Designing a minibinder against a bacterial COQ10 START domain protein

The target is a bacterial coenzyme Q-binding protein COQ10 START domain-containing protein. All structures and outcomes here come from computation, and none from measurement.

Target sequence: MRNILKRTVLLGLAFGVLGMGLNLTAPPAQSTSKIDVRLLDQGDGRPKTVKAVGLINVPIAKVWKALTNYADYQKFMPKIASSKLEARKGNLAQATLMLDVPWPFTGTWYTNKYVETPSVHSIRWSMLKGSIKHNEGSWQLKAQGKATYATYTVTADLGVPVIPKWMYGEVTKSTIPSIFEAVEKYSVRL

Starting binder: ESKVMKKLKKKLKKIKEKFKKKNGGNDDDDDDFEAKHEAVFKLFDEFKDEFKKDGTLDELIKYFFQ

Structure prediction before any mutation:
């Protein structure tokens, strides 16, 4: 039990810093959509979940194609050194991801099972095995005109303390928007 | 690159070499998983005030997490 609290979390957690009161009247012509990032903490020792909501300026069919192309994650997803589609049967897929991170985090990998629900543009995953203790998350997409309203969640536990609490907000704020940007850049050309 | 980030990288290299020597010259030995992560966690904490004062926390984050 003690180690679970210390094992939160590389990438995708923010503590004490949530995107509140975003100014949605900001001028147009931004390079990427604003991403509202929140840390969901139940306060009961369970690993924390990062939830991010934002607009991807690409039609939903292309975004869906990008997010379900697990073999290509190494081409566009931040900090993915390699990705391999291990199996696919209909809407069930398994893929192994190896992270591109410097020492001491070298050798971080996991195999996820992905459950796709195309009728509602939902993807959920959980970890089958890996060098970390826990990984799960989701994408939920909704068409919004010619763009995609996307909700992303991730809960990850490396099994050891990774960063001090004072770094949580800045790491989360800088890494989660890059995922949305990467998906947008890759999917637009599909 | 800031002087703070250069100082951190120099200390990181020394920590890495310490673990390499301990493991017979192999720096990718996972037997020291907890110890090496703890050492780097403490290094981040050590540099908290320097990064905040210098305004260069973004360089640290870019190196490890972006």
């Amino acid at each position: 039990m003690r180690n679970i609290l210390k094992r939160t979390v590389l990438l995708g957690l923010a503590f004490g810093v949530l995107g509140m009161g975003l100014n949605l009247t900001a001028p147009p012509a931004q390079s990427t959509s604003k991403i509202d990032v929140r840390l969901l903490d139940q306060g009961d020792g369970r690993p924390k979940t990062v939830k991010a909501v934002g607009l991807i300026n690409v039609p939903i069919a292309k975004v869906w194609k990008a997010l379900t192309n697990y073999a290509d994650y190494q081409k566009f997803m931040p900090k993915i050194a390699s990705s391999k589609l291990e199996a696919r049967k209909g809407n069930l897929a398994q893929a192994t991801l190896m992270l591109d991170v410097p020492w001491p985090f070298t050798g971080t990998w996991y195999t996820n099972k992905y459950v796709e629900t195309p009728s509602v543009h939902s993807i959920r995953w959980s970890m089958l095995k890996g060098s970390i203790k826990h990984n799960e998350g989701s994408w939920q997409l909704k068409a919004q005109g010619k763009a995609t309203y996307a909700t992303y969640t991730v809960t990850a536990d490396l099994g050891v303390p990774v960063i001090p609490k004072w770094m949580y907000g800045e790491v989360t704020k800088s890494t989660i928007p890059s995922i949305f940007e990467a998906v947008e850049k890759y999917s637009v050309r599909l | 690159e800031s002087k703070v980030m250069k100082k951190l990288k120099k200390k990181l290299k020394k920590i890495k070499e310490k673990f390499k020597k301990k493991n017979g010259g192999n720096d990718d030995d996972d037997d020291d998983f907890e110890a090496k992560h703890e050492a780097v966690f403490k290094l981040f904490d050590e540099f908290k005030d320097e990064f905040k004062k210098d305004g260069t926390l973004d360089e640290l984050i870019k190196y490890f997490f972006q």

The starting design has 66 residues and three helices. In helix 1, Leu12, Ile15, Lys16 and Phe19 lie against target Trp103. Helix 2 runs along two target loops, around Pro104 and from Val160 to Pro164, and reaches target Trp166. Helix 3 meets target Pro102, Phe105 and the helical stretch from Trp166 to Val171. Each round edits the incumbent, the best design so far.

1. Leu12→Gln/Asp45→Asn is expected to weaken binding greatly. Leu12 rests on target Trp103, while Asp45 touches target Pro164 and hydrogen-bonds to Trp166. The variant has no reliable pose, so the cause is uncertain: it may be the polar amide beside an aromatic ring, the lost charge at 45, or both. The starting design stays.

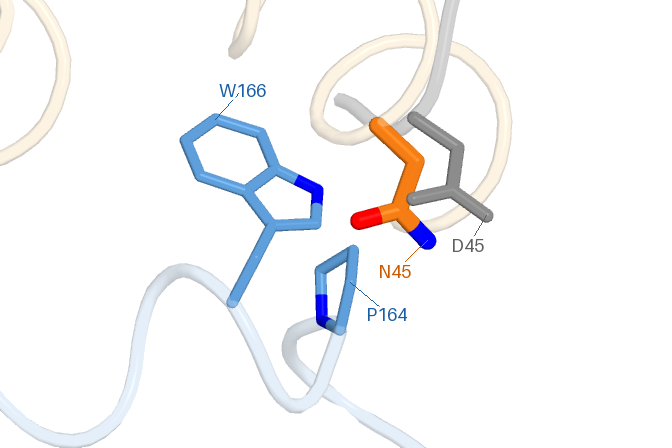
Asp45→Asn, overlaid on the earlier pose near target Pro164 and Trp166, with the old side chain gray, the new one orange and target residues blue. Only one of the repeated predictions is pictured each time, with dashes for its possible hydrogen bonds; the text goes by what most predictions agree on, which may be fewer bonds.

2. The binder with Lys16→Arg/Val40→Tyr/Leu60→Gln is predicted to fall far below the incumbent. Lys16 and Val40 flank target Trp103, and Leu60 touches target Met167. Tyrosine may crowd the first site and glutamine may be too polar for the second, but no dependable pose emerges to confirm either. The edits are dropped.

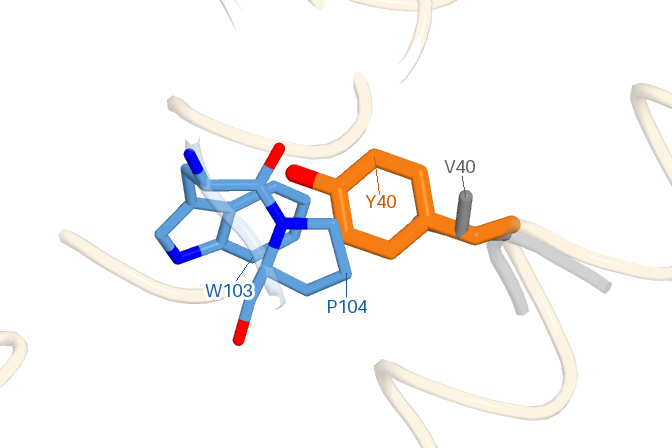
Val40→Tyr, overlaid on the earlier pose near target Trp103 and Pro104.

3. Asp45→Glu/Phe64→Lys, compared with the incumbent, is predicted to reduce affinity sharply. Glutamate keeps the charge at 45 but lengthens its reach, while lysine puts a charge where Phe64 meets nonpolar target Pro102 and Phe105. Either could explain the uncertain docking, and neither is kept.

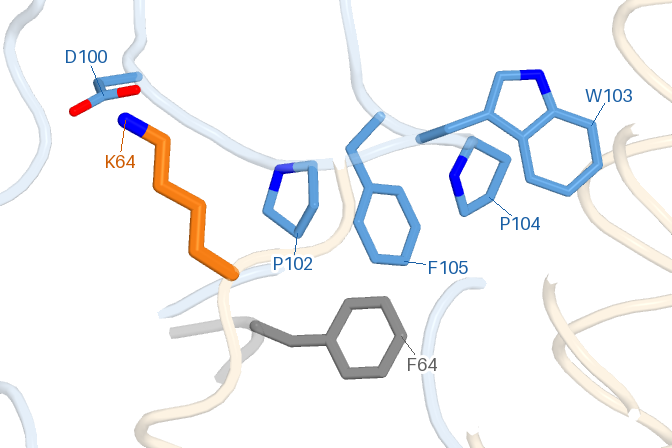
Phe64→Lys, overlaid on the earlier pose near target Pro102 and Phe105.

4. Phe33→Tyr/Tyr63→Leu/Phe65→Leu probably binds far more loosely than the incumbent, by prediction. Phe33 touches target Val160, Tyr63 touches target Pro102, and Phe65 lies among target Leu10, Leu11, Phe105, Ile163 and Val171. The variant cannot be placed reliably, perhaps because leucines cover less surface than the rings they replace. The incumbent stands.

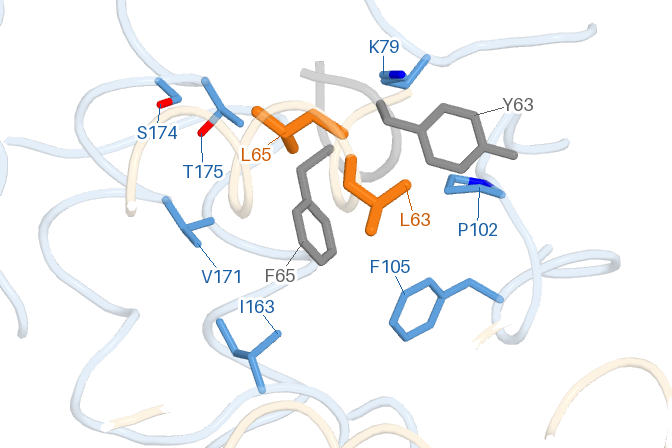
Phe65→Leu and Tyr63→Leu near target Pro102, Phe105, Ile163 and Val171.

5. The binder bearing Lys48→Ser/Ile61→Leu is modelled as much weaker than the incumbent. Serine is probably too short to lie along target Trp166 as Lys48 does, and leucine shifts the branching where Ile61 meets target Glu170 and Val171. No convincing pose results, and both edits are discarded.

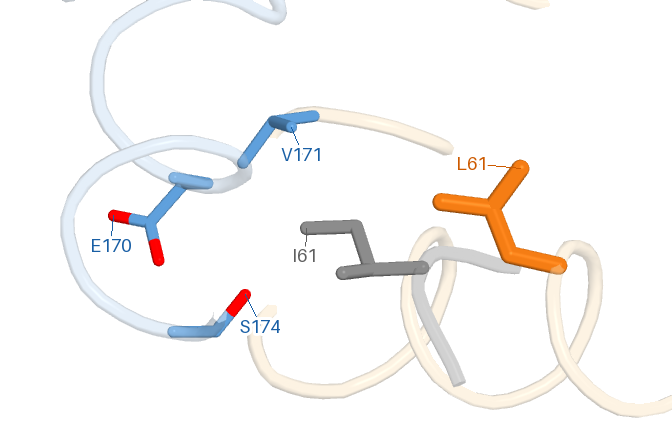
Ile61→Leu, overlaid on the earlier pose near target Glu170 and Val171.

6. Introducing Leu12→Ala/Phe33→Ile/Asp45→Asn greatly decreases predicted affinity. The first two edits shrink side chains touching target Trp103 and Val160, and the third again neutralizes the partner of target Trp166. With the docking unresolved, their effects cannot be separated. None is retained.

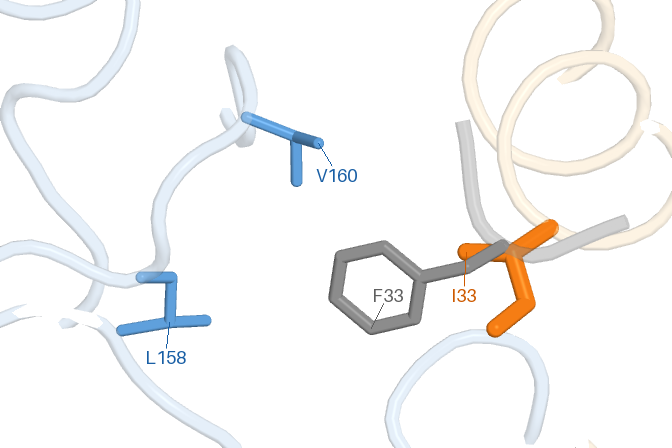
Phe33→Ile, overlaid on the earlier pose near target Leu158 and Val160.

7. Phe44→Val/Phe65→Gln/Gln66→Glu is expected to weaken binding severely. Phe44 covers target Ile163, Pro164 and Met167, and Gln66 hydrogen-bonds to the backbone of target Ser174. Removing the rings at 44 and 65 plausibly strips the hydrophobic interface, and glutamate cannot donate a hydrogen bond as glutamine can. The pose is unreliable, and the starting design remains.

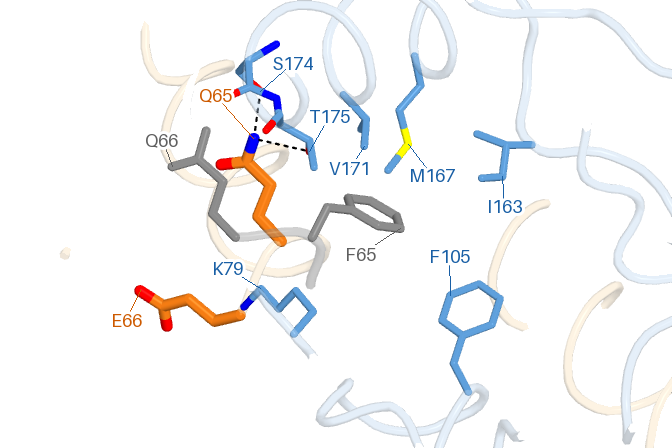
Phe65→Gln and Gln66→Glu near target Phe105, Ile163, Val171 and Ser174.

8. The binder with Leu12→Ile/Phe41→Lys/Gln66→Leu is predicted to outbind the incumbent. Ile12 keeps the contact with target Trp103. Lys41 loses target Pro161 but still lies along Val162, Ile163 and Pro164, presumably using its hydrocarbon stem. Leu66 gives up the hydrogen bond and nestles against target Ser174 and Thr175, while binder His37 gains target Val162. No single edit can be credited, and all three enter the new incumbent.

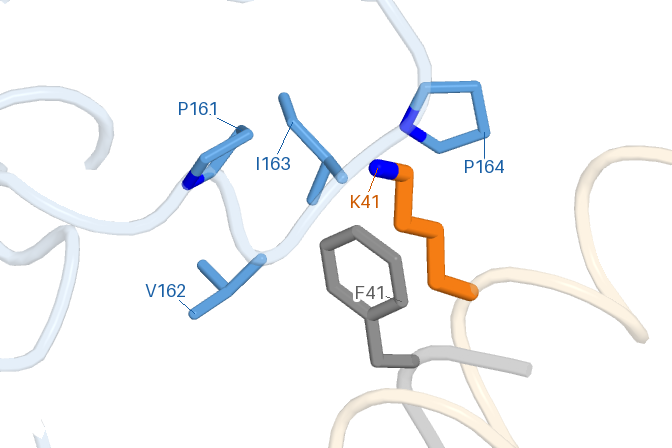
Phe41→Lys beside target Pro161, Val162, Ile163 and Pro164.

9. Asp30→Lys/Asp45→Gly/Leu66→Met, compared with the incumbent, is predicted to reduce affinity greatly. Asp30, in a loop, has no lasting target contact, and Leu66 touches target Ser174 and Thr175. Glycine at 45 removes the side chain bonded to target Trp166 and may destabilize helix 2, though the model offers no trustworthy pose to check. The edits are set aside.

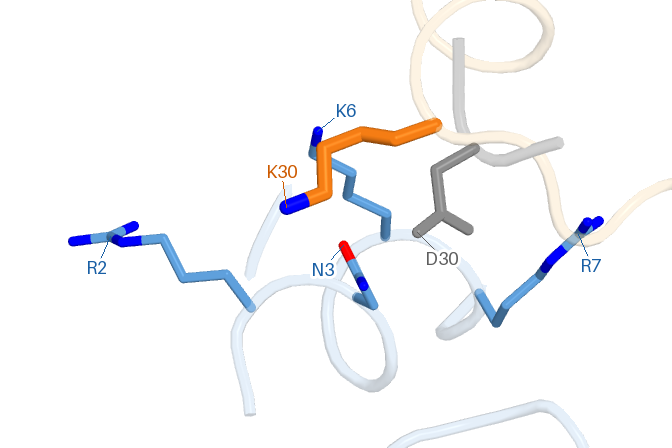
Asp30→Lys, overlaid on the earlier pose near target Arg2, Asn3, Lys6 and Arg7.

10. For Val40→Ala/Asp45→Phe/Phe64→His, the prediction is far looser binding than the incumbent's. Alanine offers less surface to target Trp103 and Pro104, phenylalanine cannot accept the hydrogen bond from target Trp166, and histidine brings polarity to target Pro102 and Phe105. Any of these might underlie the uncertain pose. The incumbent is unchanged.

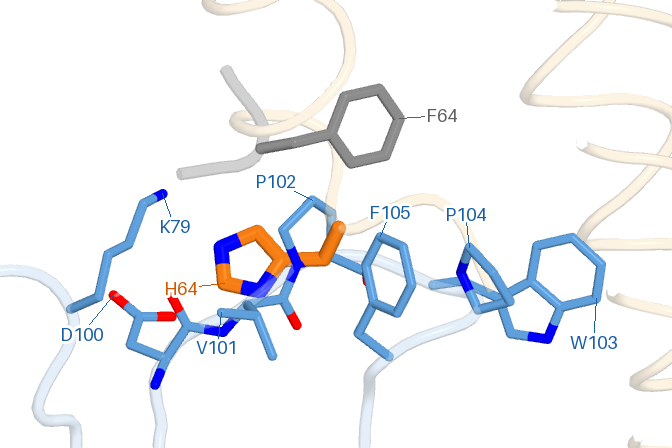
Phe64→His, overlaid on the earlier pose near target Pro102 and Phe105.

11. The binder bearing Ile12→Tyr/Lys48→Phe/Phe65→Tyr is expected to underperform the incumbent by a wide margin. New rings face target Trp103 and Trp166, and a hydroxyl is added where Phe65 meets target Phe105, Ile163 and Val171. Crowding or a buried polar group could explain why no firm pose is found. These edits are dropped.

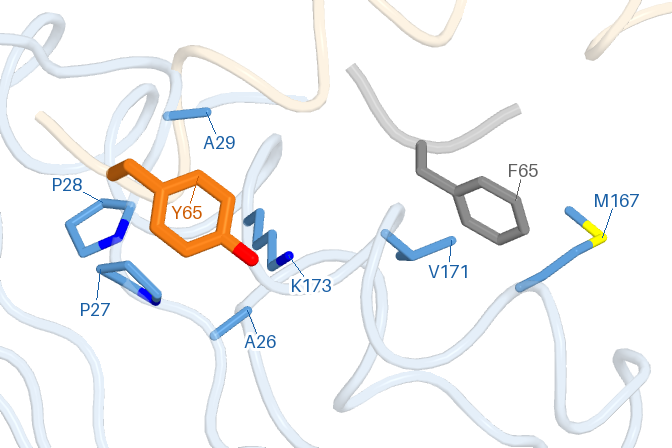
Phe65→Tyr, overlaid on the earlier pose near target Met167 and Val171.

12. Introducing Phe33→Lys/His37→Tyr/Phe44→Met increases predicted affinity. Phe33 no longer has a stable contact in the incumbent, whereas Lys33 hydrogen-bonds to the backbone of target Ser131. Tyr37 keeps target Pro104, Phe105 and Val162 and adds Val160, suggesting that a larger ring bridges the two loops better. Met44 retains target Pro164 and Met167 but loses Ile163. Elsewhere, binder Asp29 gains a hydrogen bond to target Thr106, Lys36 leaves target Pro104, and Tyr63 loses its backbone bond to target Lys79. The three edits carry forward together.

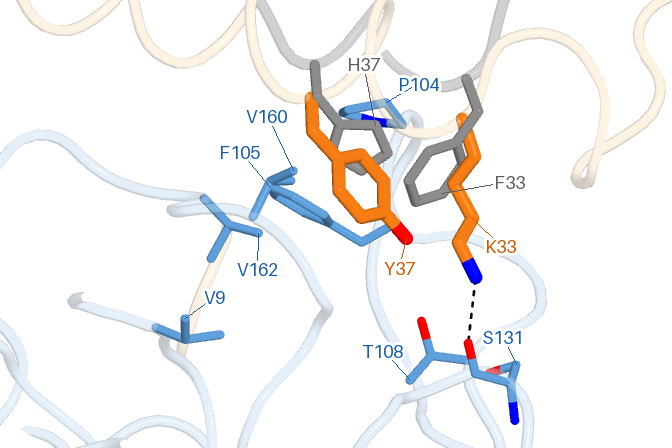
His37→Tyr and Phe33→Lys near target Pro104, Phe105, Ser131, Val160 and Val162.

13. Lys62→Ala/Phe64→Leu/Leu66→Met is expected to weaken binding. Position 62 only grazes target Lys79 either way, and Met66 keeps target Ser174 and Thr175. Leu64 merely brushes target Pro102, Phe105 and their neighbors, so losing the ring's close fit is the likeliest cause, although it is not tested alone. Binder Met44 also shifts from target Met167 to Ile163. The incumbent stays.

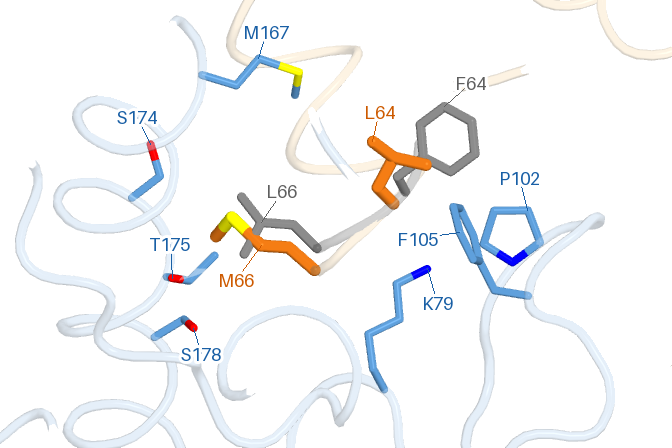
Phe64→Leu and Leu66→Met near target Pro102, Phe105, Ser174 and Thr175.

14. The binder with Lys48→Met/Leu60→Arg/Leu66→Val is predicted to trail the incumbent badly. Methionine removes the charge beside target Trp166, arginine brings one to target Met167, and valine shortens the reach toward target Ser174 and Thr175. Without a credible pose the cause stays open, and nothing is kept.

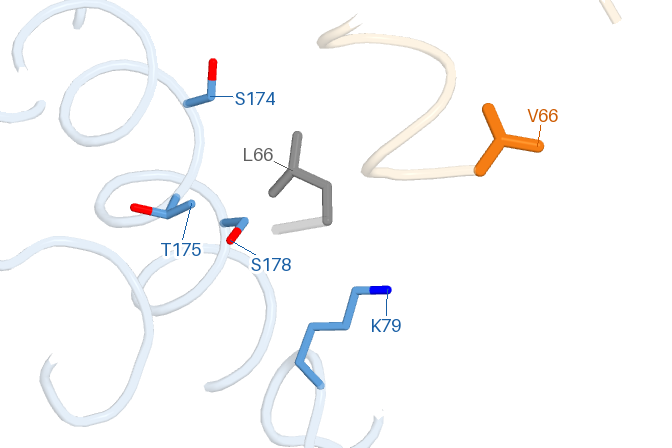
Leu66→Val, overlaid on the earlier pose near target Ser174 and Thr175.

15. Lys33→Arg/Tyr37→Phe, compared with the incumbent, is predicted to enhance affinity. Arg33 trades the bond to target Ser131 for hydrogen bonds to the Thr106 backbone and Thr108, as its branched, donor-rich tip allows. Phe37 keeps the tyrosine's contacts and adds target Leu158, suggesting that this nonpolar site has no need of a hydroxyl. The pair becomes part of the incumbent.

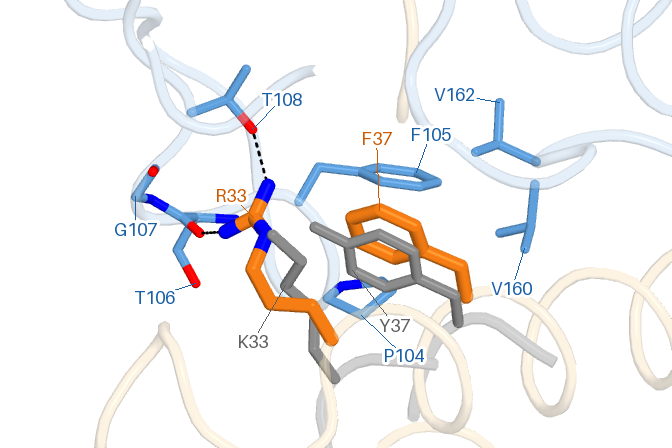
Tyr37→Phe and Lys33→Arg near target Pro104, Phe105, Thr106, Thr108, Val160 and Val162.

16. Glu34→Met/Leu60→Val probably binds more loosely than the incumbent, according to the model. Met34 keeps target Val160 and adds Gly159, but the shorter Val60 scarcely reaches target Met167. Binder Asp29 also loses target Thr106 and Gly107. These losses appear to outweigh new contacts from Arg33 to target Ser131, Phe51 to target Trp166 and Leu57 to target Met167. Neither edit is adopted.

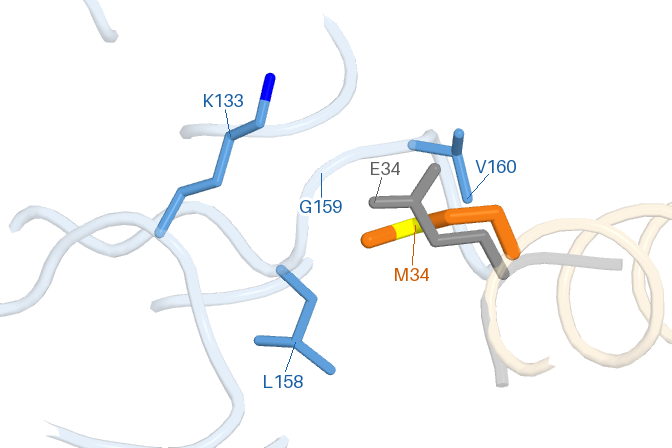
Glu34→Met near target Gly159 and Val160.

The best design is the incumbent from round 15, which differs from the start by Leu12→Ile/Phe33→Arg/His37→Phe/Phe41→Lys/Phe44→Met/Gln66→Leu. Its interface is modelled with confidence, and it is predicted to bind far better than the starting design.

Final binder: ESKVMKKLKKKIKKIKEKFKKKNGGNDDDDDDREAKFEAVKKLMDEFKDEFKKDGTLDELIKYFFL

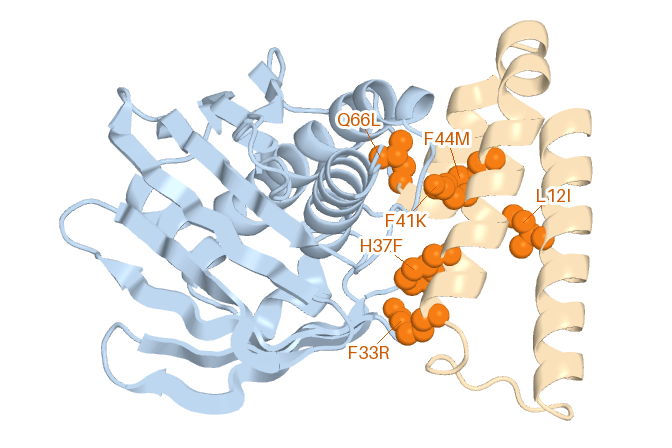
The final complex, with the target pale blue, the binder pale orange and side chains that differ from the start as orange spheres.

The predictions favor a largely hydrophobic interface with polar anchors at its edges. Target Trp103 is best met by medium-sized aliphatic residues at binder positions 12 and 40, alongside Ile15, Lys16 and Phe19. Phe37 bridges the two target loops, Phe64 covers target Pro102 and Phe105, and Phe65 meets target Ile163 and Val171. Leu60 and Ile61 pack along the target helix, with Leu66 at its far end, while the long, flexible Lys41 and Met44 are accommodated around target Pro164. The favored polar residues are Asp29 and Arg33 near target Thr106 and Thr108, and Asp45, backed by Lys48, at target Trp166.

The predictions disfavor replacing Asp45 or Lys48, giving up phenylalanine at 64 or 65, placing a shorter or polar side chain at 60, and greatly changing the size of 12 or 40. Because every round combines edits, these cautions rest on recurring patterns and do not establish the effect of any one substitution.